The target is a DUF2796 domain-containing protein from Vibrio.

Target sequence: MLKIHNLALLAGLITAVSAQAEEGFRQHEAHVHGVVEMNIAQDADALLVEITAPGMDVVGFEHPPQTDQEHQALDQAMALLEQADDLITINSAAGCTLEHSNVRQTAHHHDHEHEHEHEHEHEHHDHDAGAHESGHHHDHDEDADHHEEHHHDGDEHEHGTHTAFSIQYTYTCRDSGKLDHLSTQWFSHFPRSHEIHTNVFTDRQQTAIKLNPDQTEVSL

Starting binder sequence: MDERYKIFEEILEKFKELARKYFSDDPELVEKMIKVIEDFRSDFYGSDIKYIFAQMTPEQQIQYTLAILKIRFTRAGLTEQYLVLYEKAQ

All structures and effects on binding described here are computed estimates, plausible but never measured.

## Mutant 1: Q60E and Y86W

The starting minibinder, the first template, receives Q60E and Y86W, and the predicted effect is positive. In helix 4, Q60 rests against target F201; E60 keeps that contact and also meets target Q206, forming a hydrogen bond. In helix 5, Y86 has no stable partner, whereas W86 lies against target Q27. The binder shifts, and its I52 leaves target Q206.

A carboxylate is a good acceptor for a glutamine amide, and an indole offers a broad packing surface, so either mutation could contribute. The double mutant becomes the template.

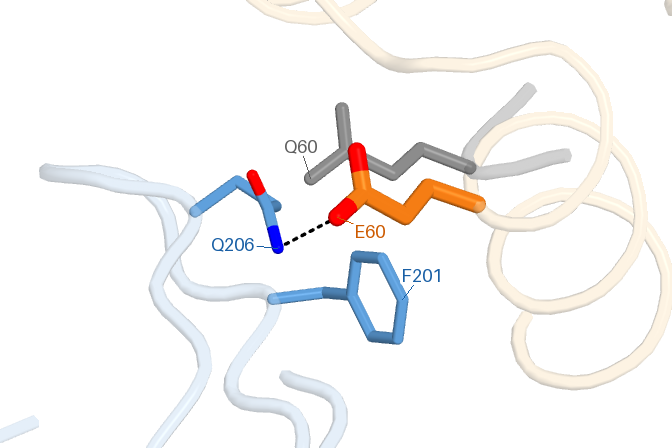
Q60E beside target F201 and Q206, with the old side chain gray, the new one orange and target residues blue. Dashes in these pictures mark polar contacts in a single prediction; the description keeps to bonds found in a majority of the models.

## Mutant 2: E10Q

E10Q is predicted to be tolerated, without benefit. E10 in helix 1 only grazes target V17, and Q10 makes no lasting contact, so the charge appears to matter little. Binder I52 reaches target Q205 as the pose adjusts. The template is unchanged.

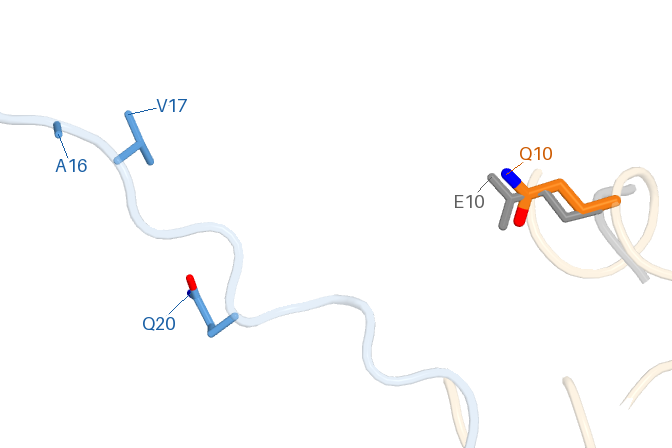
E10Q with target A16, V17 and Q20.

## Mutant 3: W86Y

The reversion W86Y is level with the template by the score. The smaller ring only brushes target Q27, while binder I62 settles against target F25. This mutant differs from the start by Q60E alone, which suggests that the glutamate supplies most of the earlier gain. The template retains W86.

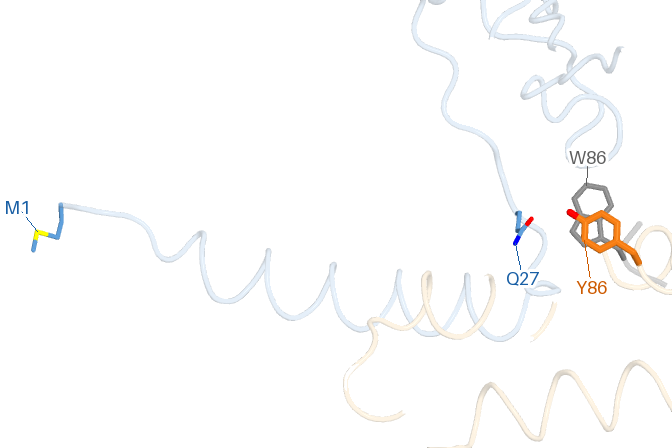
W86Y with target M1 and Q27.

## Mutant 4: L66W

For L66W, in helix 4, the predicted effect is neutral. Leucine has a glancing contact with target Q27; tryptophan instead leans on target R26, and binder I52 gains target Q205. The added aromatic surface brings no evident advantage, and L66 stays.

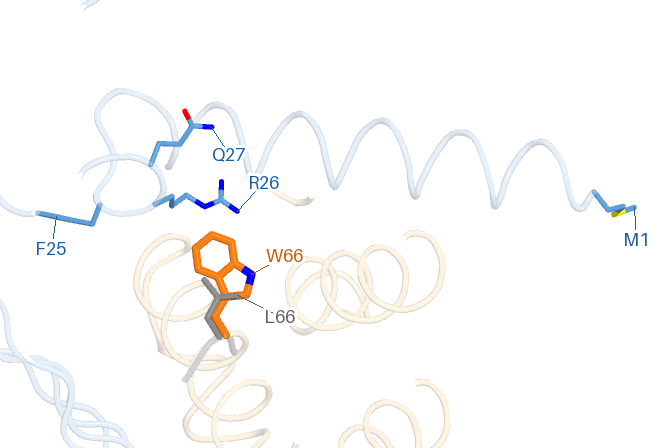
L66W near target F25, R26 and Q27.

## Mutant 5: L66M

The L66M mutant is expected to bind about as well as the template. The flexible methionine gives up the slight contact with target Q27 and finds no steady replacement. Leucine, tryptophan and methionine thus seem interchangeable here, and the template keeps leucine.

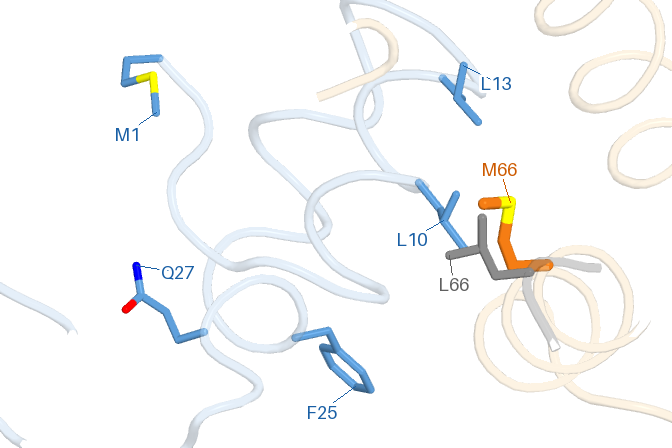
L66M with target L10, L13, F25 and Q27.

## Mutant 6: Q63L

Q63L leaves predicted binding essentially unchanged. Both side chains reach from helix 4 to target F201. In the altered pose, binder I52 gains target Q206, while binder M56 and E60 lose it, hydrogen bond included. Either leucine's nonpolar surface and the I52 contact offset these losses, or that hydrogen bond is worth little by itself. Q63 is retained.

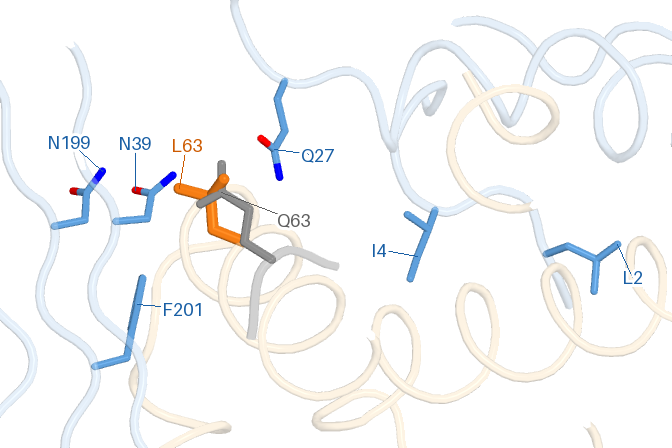
Q63L among target N39, N199 and F201.

## Mutant 7: K14Q and R72A

Together, K14Q and R72A are predicted to be severely damaging. In the template, K14 of helix 1 lies against target F25, and R72 of helix 4 forms a salt bridge with target D43. The mutant cannot be placed reliably on the target, so its contacts are unknown.

Alanine has neither the reach nor the charge to pair with aspartate, making the lost salt bridge a plausible cause, although the two mutations are not separated. Neither is carried forward.

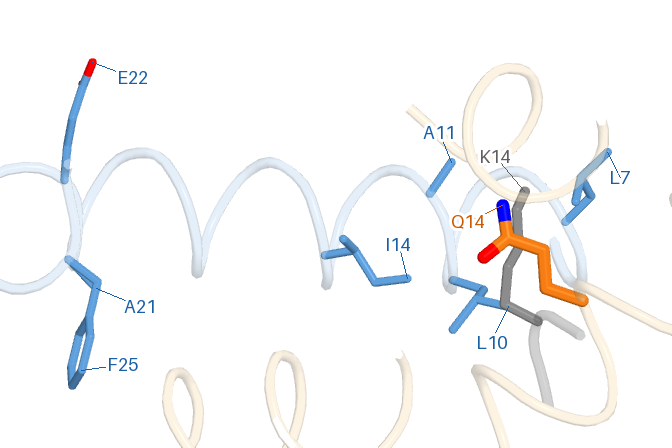
K14Q with target residues including I14, E22 and F25.

## Mutant 8: A67L

A67L is predicted to be advantageous. From the middle of helix 4, the alanine methyl scarcely reaches target A41 and L48. Leucine, with a shift in pose, fits against target N39, A41 and F201.

These residues belong to the target's strands, and the longer aliphatic side chain probably fills space that alanine leaves between helix and sheet, burying nonpolar surface beside existing contacts. This mutant becomes the template.

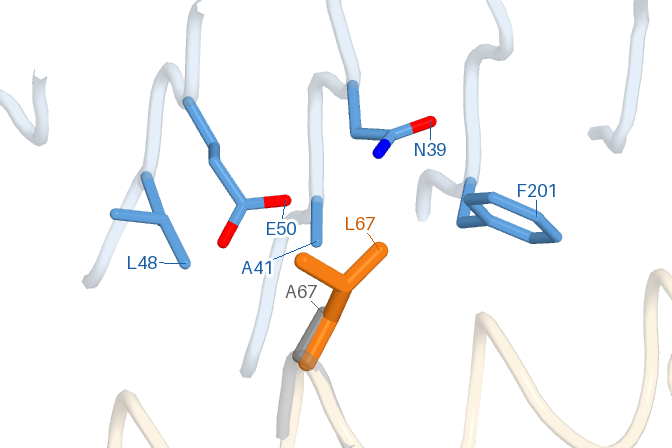
A67L facing target N39, A41, L48, E50 and F201.

## Mutant 9: E60I

With E60I, the design is expected to be a much weaker binder. Isoleucine still touches target F201 but loses both the packing and the hydrogen bond with target Q206. The disturbance spreads: binder M56 parts from target F201 and Q206, and binder I52 from target R204.

A nonpolar, beta-branched residue apparently cannot hold this end of the interface in place. Since Q63L loses the same hydrogen bond at no apparent cost, the wider loss of packing may matter more than that bond. E60 stays.

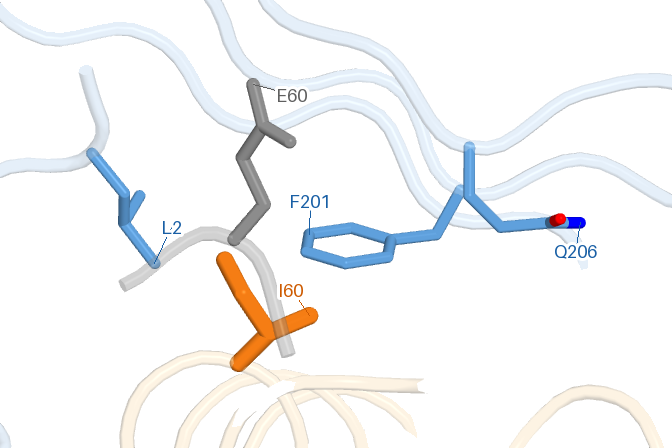
E60I with target L2, F201 and Q206.

## Mutant 10: K14Y

K14Y has no appreciable predicted effect. In the current template K14 merely skims target I14, and tyrosine makes similarly faint contacts with target K3 and I4. The lysine is kept but seems dispensable, which points tentatively to R72A as the damaging mutation in mutant 7.

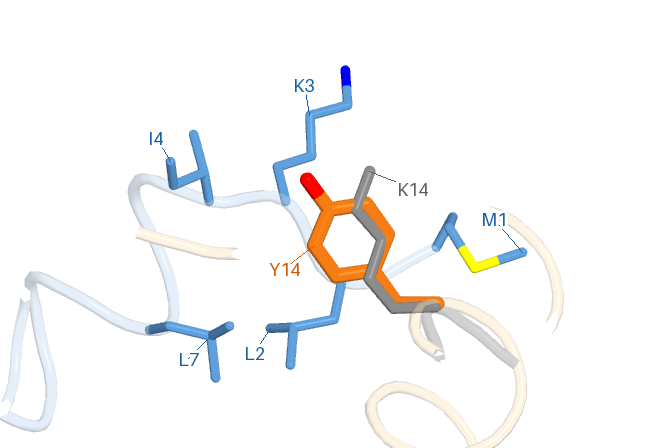
K14Y near target K3 and I4, with the old binder superimposed on the new pose.

## Mutant 11: A89Y

By the score, A89Y is neither superior nor inferior. A89, at the end of helix 5, lightly touches target L13 and I14, and tyrosine finds no consistent partner. Enlarging an alanine presumably helps only where there is a surface to receive it. The mutation is set aside.

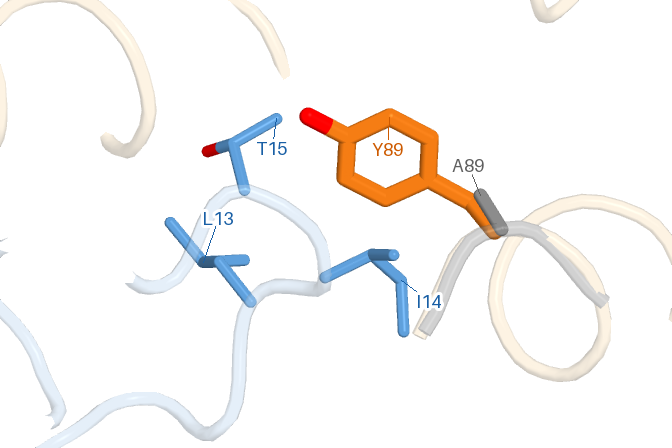
A89Y near target L13, I14 and T15, with the old binder overlaid on the new pose.

## Mutant 12: E10Y

The predicted effect of E10Y is negligible. Glutamate now has a marginal contact with target A16, and the aromatic ring engages nothing steadily, so its extra surface apparently goes unused. The template stands.

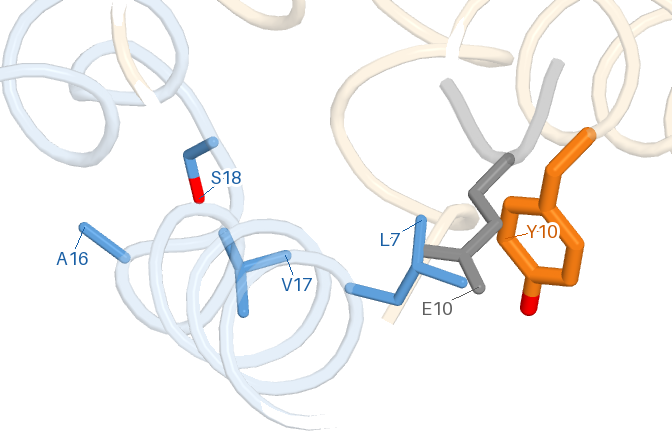
E10Y with target L7, A16, V17 and S18.

## Mutant 13: E10M and Q90D

E10M combined with Q90D is predicted to be tolerated, with no gain. Binder position 10 trades a slight contact with target A16 for one with target H5. The binder's terminal residue moves from the fringe of target L13 and I14 to that of G24 and R26, without forming a salt bridge to the arginine. Both sites remain peripheral, and neither mutation is kept.

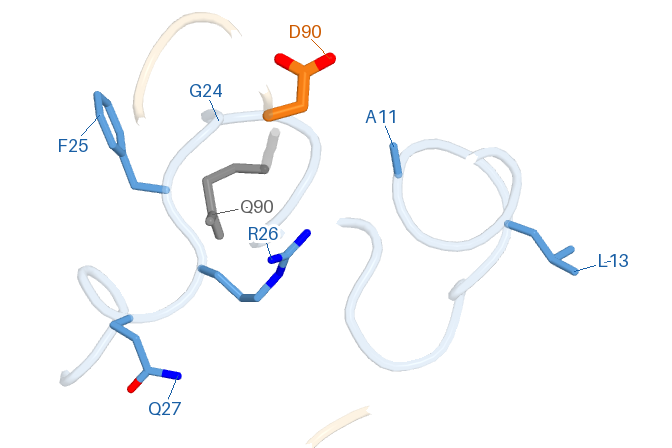
Q90D with target L13, G24, F25 and R26.

## Mutant 14: E10D

E10D roughly matches the template in predicted binding. Aspartate preserves the charge on a shorter chain and loses the faint contact with target A16, while binder I52 picks up target Q205. Position 10 appears indifferent to the sizes and charges tried, and remains glutamate.

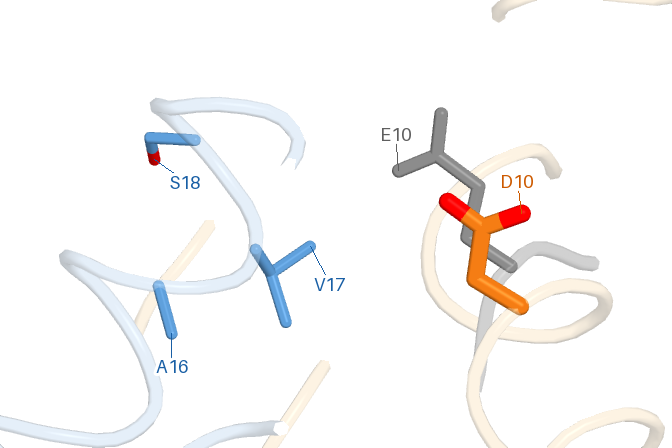
E10D with target A16, V17 and S18.

## Mutant 15: K70Y

The K70Y mutant is superior by the score. K70, in helix 4, lies on target L48 and forms a salt bridge with target E50. Tyrosine gives up that ion pair, keeps target L48 and adds target Q168. As the binder resettles, its L67 gains target L48 and E50, and its W86 gains target R26.

An exposed salt bridge often yields little net energy because both charges must shed water. The ring and the closer packing around it probably outweigh the loss. Y70 enters the template.

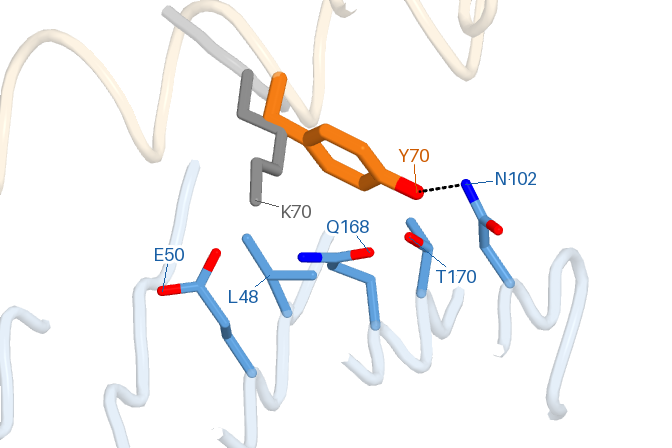
K70Y among target L48, E50, N102, Q168 and T170.

## Mutant 16: P58T and Q90N

Pairing P58T with Q90N gives a neutral predicted effect. At the start of helix 4, neither proline nor threonine holds a target contact. Q90 only flanks target E22, E23, G24 and R26, whereas N90 nestles against target F25 and R26 and hydrogen-bonds to their backbone. The contacts do not explain why this brings no gain. Neither mutation is adopted.

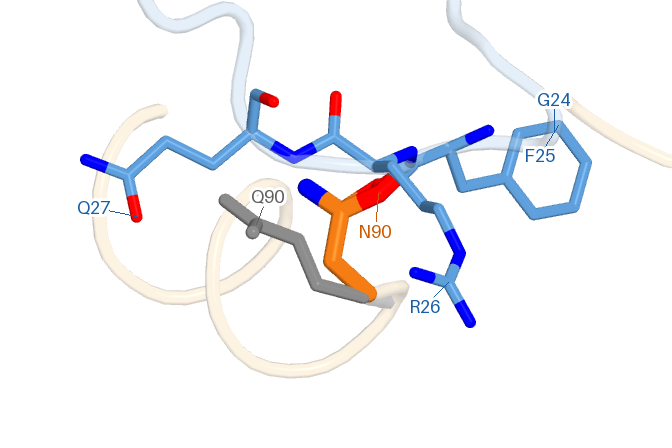
Q90N beside target G24 to Q27, with the old binder superimposed on the new pose.

## Mutant 17: I49L

I49L, in helix 3, is expected to make neither a stronger nor a weaker binder. Isoleucine brushes target T202 and D203, leucine only D203, and binder L66 slips off target F25. A change of branching at this rim seems unimportant, and I49 remains.

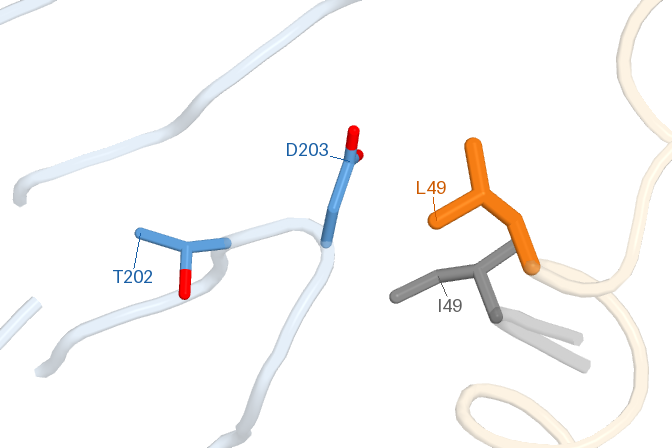
I49L with target T202 and D203.

## Mutant 18: F15L

F15L is predicted to be tolerated but no better. Neither side chain at this helix 1 position has a persistent target contact, and leucine preserves the nonpolar character. Binder T79 meets target H100 in the shifted pose, to no evident benefit. The template keeps F15.

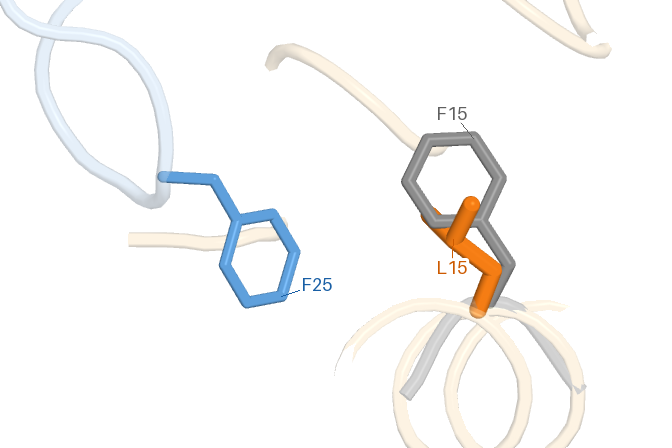
F15L and target F25, with the old binder overlaid on the new pose.

## What the target favors

The best design is mutant 15, which carries Q60E, A67L, K70Y and Y86W. It is far superior to the start by the score, and its interface is modelled with confidence.

Final binder sequence: MDERYKIFEEILEKFKELARKYFSDDPELVEKMIKVIEDFRSDFYGSDIKYIFAQMTPEEQIQYTLLILYIRFTRAGLTEQYLVLWEKAQ

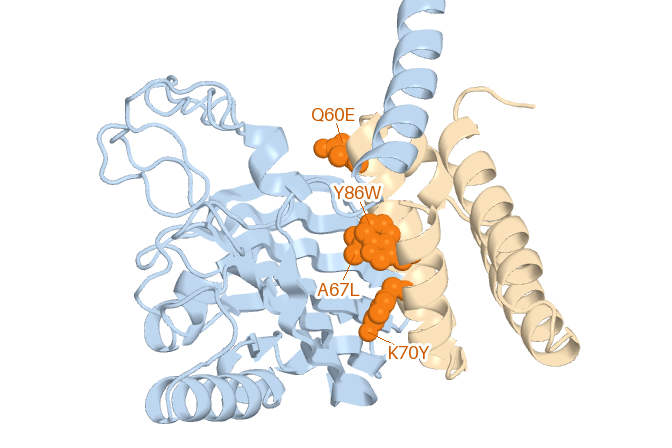
The final complex, with the target pale blue, the binder pale orange and side chains that differ from the start as orange spheres.

The predictions favor a binder that lays helix 4 closely against the target's strands. Its center needs substantial nonpolar surface: leucine at 67 against target N39, A41, L48 and F201, and tyrosine at 70 against target L48 and Q168, with binder I71 alongside. Binder M56, Q63 and Y64 gather around target F201, where glutamate at binder position 60 is the preferred residue tried and also engages target Q206.

Further along the helix, binder R72 and R75 pair with target D43 and D45. Both arginines are sensible to preserve, though R72 is changed only in a double mutant and R75 is untested. Binder W86 covers target F25 and R26, but tyrosine does about as well there in an earlier template.

The predictions argue against isoleucine at 60, a side chain as small as alanine at 67, and the combination of K14Q with R72A. The substitutions tried at peripheral binder positions such as 10, 49, 89 and 90 offer little, and the predicted gains are concentrated where helix 4 meets the sheet.